Student: The target is the iron-sulfur cluster assembly protein CyaY: MSLSEARFHDLVDATQQALEDLFDESGLDLDMENSAGVLTVKFEGGAQLIFSRQEPLRQLWLADRSGGFHFDYDEDSGKWVCEKSEELLGEMLERIVWERAGEKLDFDEI

The starting binder is: NEEFEEEIEKLIIKAMLRIALRKYGVPEEEVEKYMKTYNPIIDALEDVEEARRFFKSALEYLKEKAAKNQ

Structure prediction before any mutation:
Amino acid sequence: MSLSEARFHDLVDATQQALEDLFDESGLDLDMENSAGVLTVKFEGGAQLIFSRQEPLRQLWLADRSGGFHFDYDEDSGKWVCEKSEELLGEMLERIVWERAGEKLDFDEI
Amino acid sequence: NEEFEEEIEKLIIKAMLRIALRKYGVPEEEVEKYMKTYNPIIDALEDVEEARRFFKSALEYLKEKAAKNQ
């Protein structure tokens, strides 16, 4: 296990803050809430993204109506990588936001 | 009473998740650590149908994790 508990939570907190900032700056009609370490983003039309954390596995979790995606942090790249698909979190979010909100946002810093 | 019925349905889903976690090999002492992740997700989902779809997805993930440990 390469991440300490404290470092894991620091990384997730930083990622969630960056996402909040990005979505705030986007101009999209969104409702956001960050409560108890869970960031919820609701798009116009009712689509919803939930960013949570699974501490026992040291994973960042993304949930939507279709299910859950589970990301491991790769220390070498400094990026969250989907366990199942190996897709970067930013790549997945670019696709999901395009599909759900019709907006192209730049998630390269995520 | 619609809010109350939704609350009951979400409690049922949470109970089913605890059962699934045990079934697929999560040690008893870790079940509530997993529920710290699941509970706020279920509570944040807008309706029971979304919560049920999330449960089905979580169940499939647990099955896959258990199969890889075989």

Tutor: Every structure and outcome here is a computed prediction, with no experimental confirmation.

Student: What happens when binder Tyr34 goes to Leu and Ile41 to Val?

Tutor: The design scores below the start, which remains the current lead. Both residues sit in the binder's second helix, where Tyr34 rests against target Gln54, Pro56 and Leu57, and Ile41 against target Ile50 and Ser52. The mutant cannot be placed reliably on the target. Smaller side chains may leave gaps, but either mutation could be responsible.

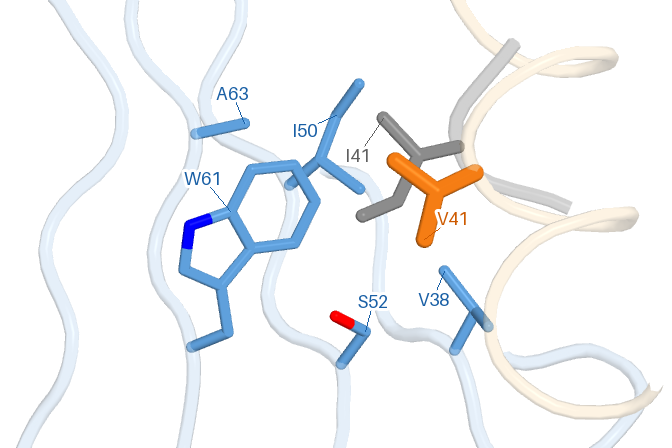
Binder Ile41 to Val near target Ile50, Ser52 and Trp61, with the old side chain gray, the new one orange and target residues blue. The close-ups each come from a single predicted structure, whose polar contacts are dashed; some don't hold up in repeat predictions, and the text doesn't count them.

Student: What about Tyr61 to Trp, in the binder's third helix?

Tutor: Predicted affinity rises, and this becomes the current lead. Tyrosine hydrogen-bonds to target Gln59 and Glu83 and lies against His70 and Glu83. Tryptophan trades the Gln59 bond for one to His70 and also reaches Leu57 and the target's own Trp61. Its broader ring probably covers this patch better, outweighing losses such as the salt bridge from binder Lys65 to target Glu83.

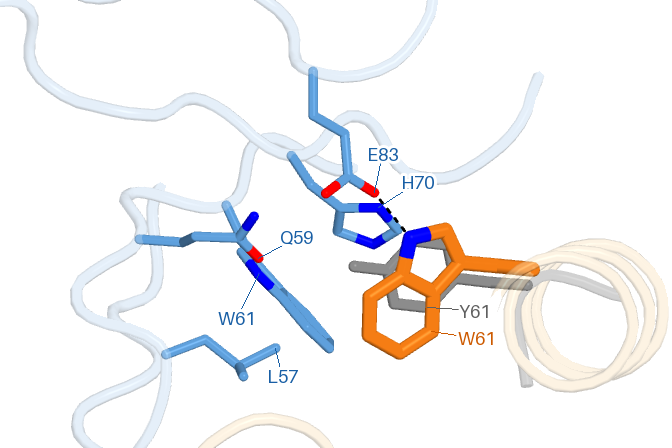
Binder Tyr61 to Trp among target Leu57, Gln59, Trp61, His70 and Glu83.

Student: And binder Tyr34 to Leu by itself?

Tutor: It scores far below the current lead. Again there is no dependable bound arrangement, so leucine alone is enough to unsettle the model. It may be a poor fit for the surface tyrosine covers on target Gln54, Pro56 and Leu57.

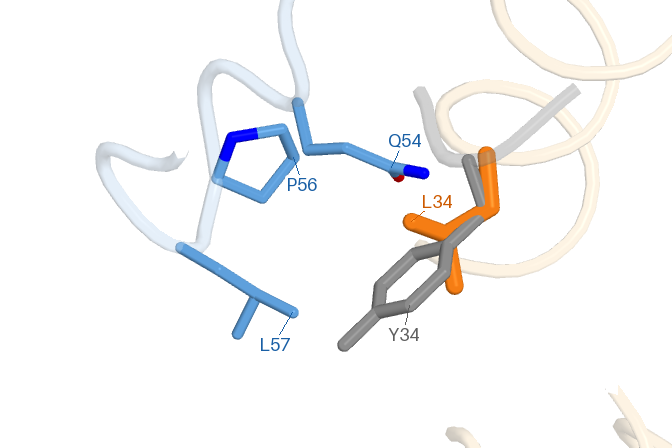
Binder Tyr34 to Leu beside target Gln54, Pro56 and Leu57.

Student: Suppose binder Tyr38 goes to Phe and Trp61 back to Tyr.

Tutor: The modelled interaction gets weaker. Phe38, in the second helix, still meets target Trp61 and adds Gln54, while binder Tyr61 gives up target Leu57 and the hydrogen bond to His70. The binder shifts, and its Thr37 loses hydrogen bonds to target Ser52 and Arg53. Undoing the tryptophan is a plausible cause, though Phe38 may contribute.

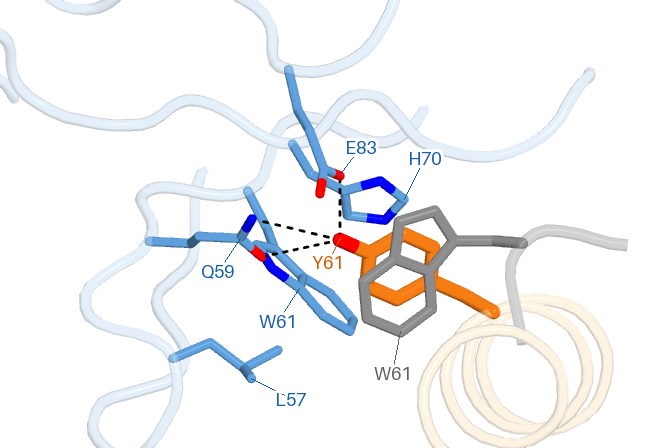
Binder Trp61 to Tyr with target Leu57, Gln59, Trp61, His70 and Glu83.

Student: How does binder Glu64 to Lys fare?

Tutor: Predicted affinity falls. From the third helix, Glu64 forms a salt bridge with Lys84 in a target loop. Lysine puts two positive charges together there, presumably turning attraction into repulsion, so the glutamate stays.

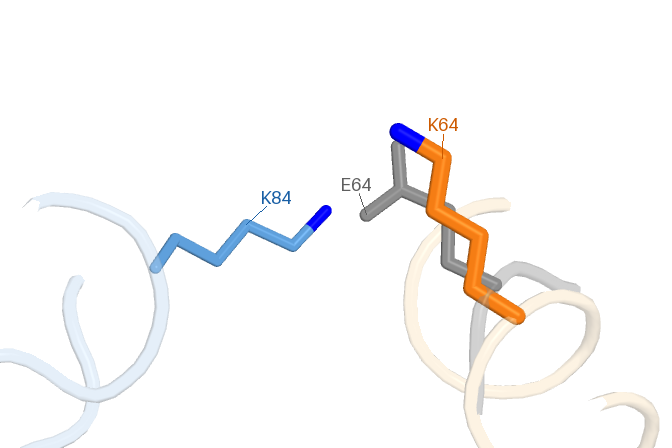
Binder Glu64 to Lys next to target Lys84.

Student: And Glu50 to Asp, in that same helix?

Tutor: This design is superior by the score and takes over as the current lead. Glutamate only grazes Arg65 in a target loop, whereas aspartate settles against it and forms a salt bridge. The charge is unchanged, so the shorter side chain seems to position it better. Binder Glu46 also gains a backbone hydrogen bond to target Gln48.

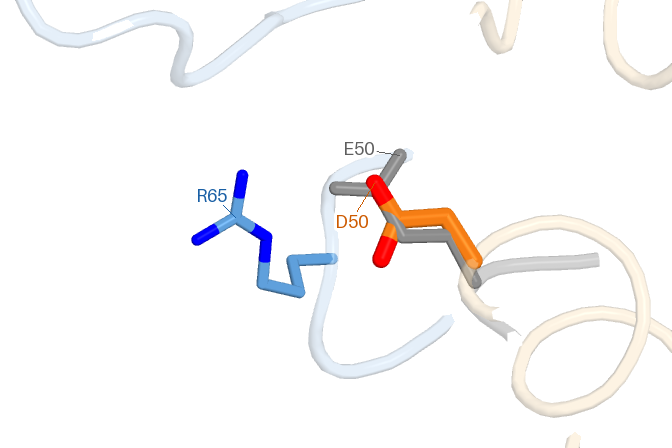
Binder Glu50 to Asp next to target Arg65.

Student: What do Leu45 to Phe and Glu46 to Asp do together?

Tutor: The modelled interaction gets stronger, and both join the current lead. They lie in the loop between the binder's second and third helices. Phe45 keeps leucine's contact with target Ile50 and extends to Asp64. Asp46 preserves the salt bridge to target Lys42 and the backbone bond to Gln48. The ring's wider coverage of the target's sheet could explain the gain, but the pair shares the credit.

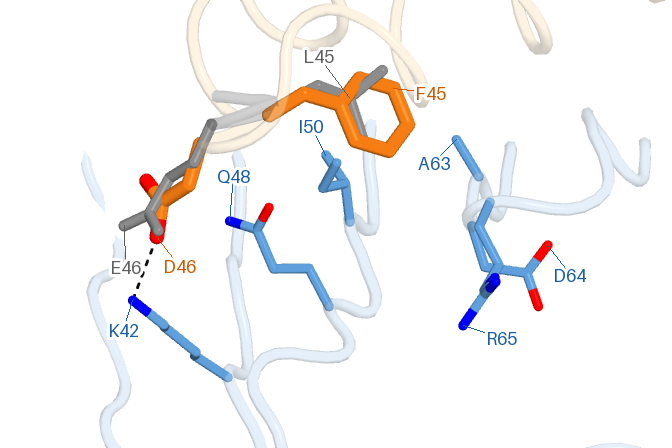
Binder Leu45 to Phe and Glu46 to Asp near target Lys42, Gln48, Ile50 and Asp64.

Student: What of binder Thr37 to Asp with Lys65 to Arg?

Tutor: Predicted affinity is lower than for the current lead. Thr37, in the second helix, hydrogen-bonds to target Ser52 and the backbone of Arg53. Aspartate loses both, bonding to the backbone of target Glu55 instead. In the binder's third helix, Arg65 touches target Leu57 just as lysine does. That points toward the aspartate, without isolating it.

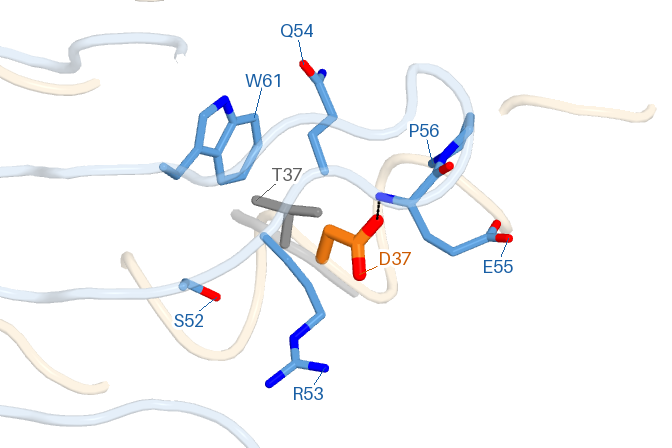
Binder Thr37 to Asp beside target Ser52, Arg53, Gln54, Glu55 and Trp61.

Student: How about binder Tyr38 to Met?

Tutor: Predicted affinity drops sharply. Methionine still touches target Trp61, but binder Thr37 loses its contact with that residue and its bond to Ser52, and binder Ile41 leaves target Ala63. A rigid ring may brace this helix against the tryptophan in a way a flexible chain cannot.

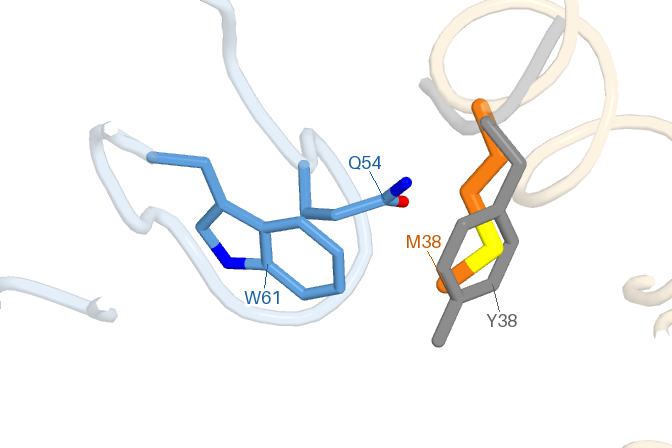
Binder Tyr38 to Met near target Gln54 and Trp61.

Student: And Val31 to Ala with Lys33 to Ser, in the binder's second helix?

Tutor: The design scores above the current lead and replaces it. Position 31 has no lasting target contact with either residue. Ser33 keeps lysine's contact with target Pro56 and adds a hydrogen bond to Gln54, while binder Tyr34 moves from those two onto target Leu57 and Trp61. The new bond and repacking may help, although an indirect effect of Ala31 remains possible.

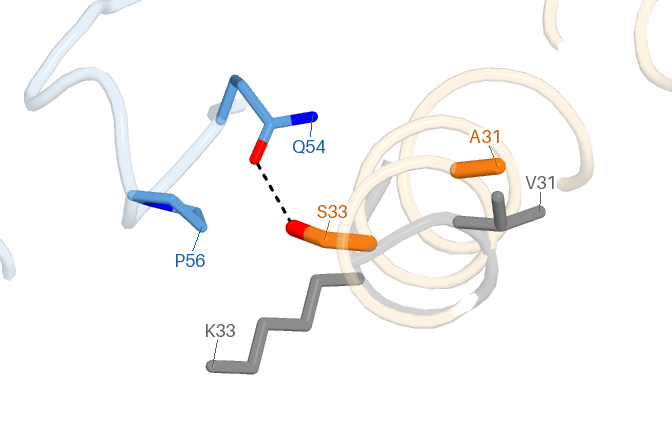
Binder Val31 to Ala and Lys33 to Ser, with target Gln54 and Pro56.

Student: What does binder Lys65 to Arg do alone?

Tutor: Predicted affinity is essentially unchanged, and the lysine stays. Either long, positive side chain rests on target Leu57, so arginine appears to add little.

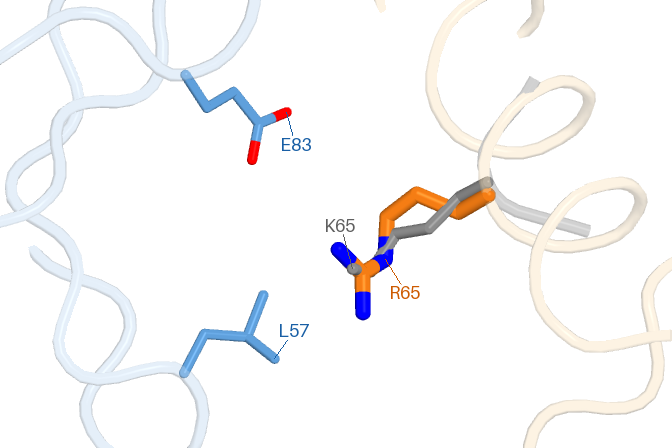
Binder Lys65 to Arg near target Leu57 and Glu83.

Student: What about binder Ala44 to Ile?

Tutor: It is far inferior by the score. Ala44, at the end of the second helix, sits against target Ile50 while its backbone hydrogen-bonds to Gln48. Isoleucine touches both, plus target Ala63 and Asp64, but the bond is gone and the binder sits differently. The branched side chain is probably too bulky for so close an approach.

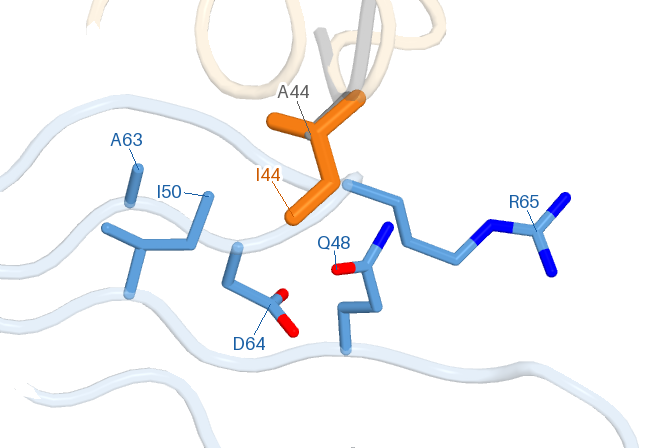
Binder Ala44 to Ile near target Gln48, Ile50, Ala63 and Asp64, with the old binder laid onto the new pose.

Student: And binder Tyr34 to Ile together with Lys68 to Arg?

Tutor: The design scores level with the current lead, so neither is kept. Ile34 only brushes target Gln54 and Trp61, where tyrosine lies against Leu57 and Trp61. Arg68, late in the third helix, just reaches target Glu83. The contacts don't explain why isoleucine is tolerated when leucine is not, though the surrounding binder differs now. The ring is apparently not always needed.

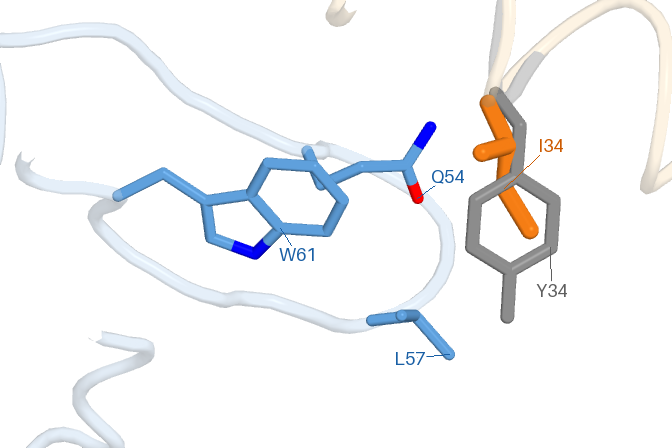
Binder Tyr34 to Ile beside target Gln54, Leu57 and Trp61.

Student: What if binder Thr37 goes to Asp on its own?

Tutor: The modelled interaction gets much weaker. Threonine's hydrogen bond to the backbone of target Arg53 and its contact with Trp61 give way to a contact with Gln54. Binder Ser33 also loses hold of target Gln54 and Pro56. Threonine offers a hydroxyl donor and a methyl group, and charged aspartate has neither, which may explain both designs carrying it.

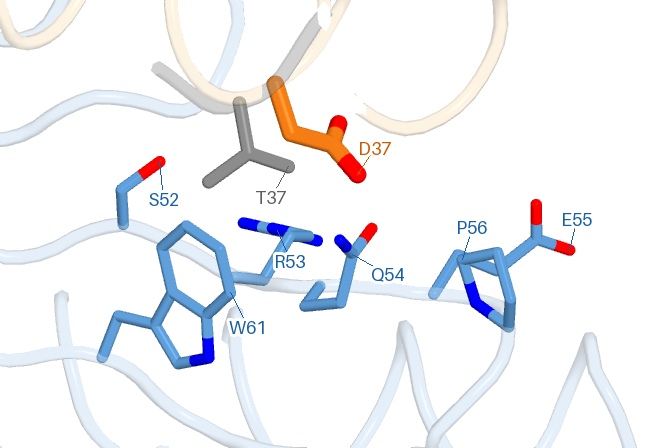
Binder Thr37 to Asp with target Ser52, Arg53, Gln54 and Trp61.

Student: How do binder Asp46 to Thr and Ser57 to Tyr turn out?

Tutor: Predicted affinity holds about steady, and the current lead stands. Thr46 replaces the salt bridge to target Lys42 with hydrogen bonds to Lys42 and Gln48. In the third helix, Tyr57 still lies on target Gly67 but swaps serine's bond to the Gly68 backbone for bonds to the backbones of Arg65 and Ser66. Both exchanges may be even, or their effects may cancel.

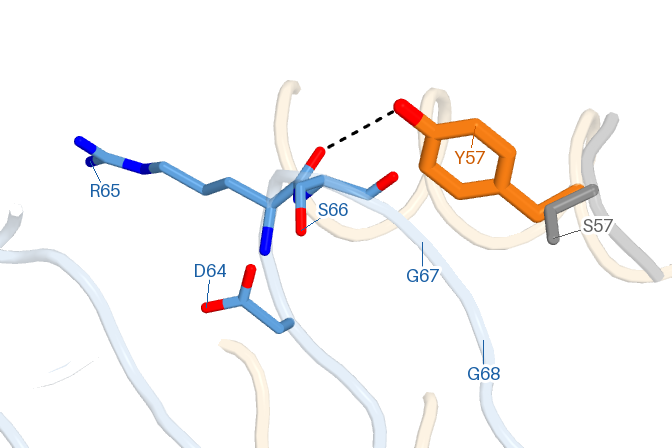
Binder Ser57 to Tyr along target Arg65, Ser66, Gly67 and Gly68.

Student: And binder Lys68 to Arg alone?

Tutor: It scores about the same and is not kept. Lysine makes no persistent target contact, and arginine's glancing touch on target Glu83 seems too slight to matter.

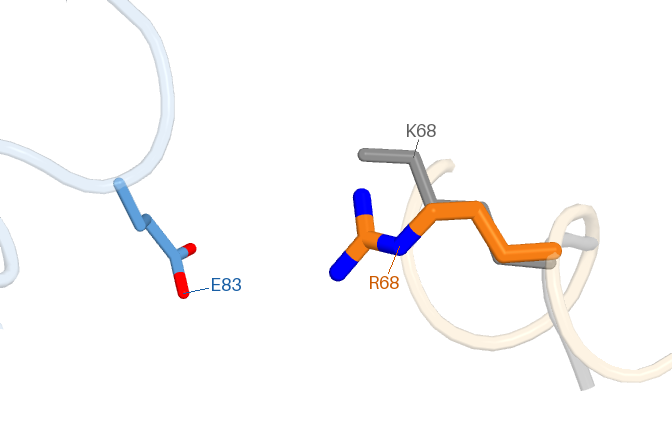
Binder Lys68 to Arg near target Glu83.

Student: Which design is best overall?

Tutor: The one combining Val31 to Ala, Lys33 to Ser, Leu45 to Phe, Glu46 to Asp, Glu50 to Asp and Tyr61 to Trp. It scores far above the start, and its interface is predicted with confidence.

Its sequence is: NEEFEEEIEKLIIKAMLRIALRKYGVPEEEAESYMKTYNPIIDAFDDVEDARRFFKSALEWLKEKAAKNQ

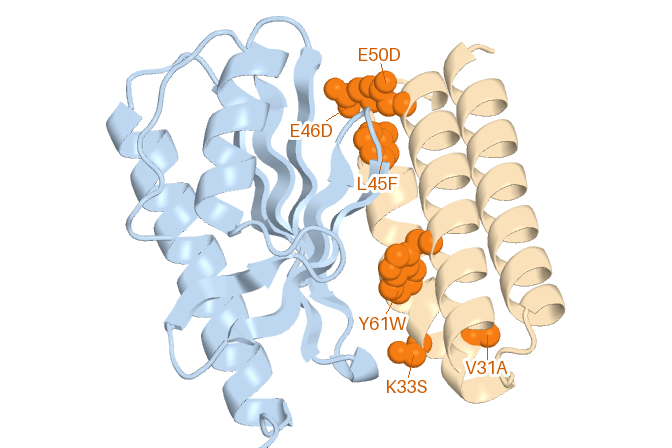
The final complex, with the target pale blue, the binder pale orange and side chains that differ from the start as orange spheres.

Student: So what does this target want from a binder?

Tutor: The predictions favor aromatic rings at binder positions 38 and 61, with Tyr38 against the target's Trp61 and a tryptophan spanning target Leu57, Trp61, His70 and Glu83. Around target Ile50, they favor binder Ile41, a small Ala44 and, as part of a pair, Phe45. Binder Thr37 supplies a neutral hydrogen bond to the target's Arg53 backbone, and Ser33, also from a pair, supplies one to Gln54.

They also favor acids facing the target's positive charges: binder Asp50 by Arg65, Glu64 by Lys84 and Asp46 by Lys42, though that last position looks more forgiving. Binder positions 65 and 68 accept lysine or arginine. The mutations to avoid, by these predictions, are leucine at 34, aspartate at 37, methionine at 38, bulky isoleucine at 44 and lysine at 64.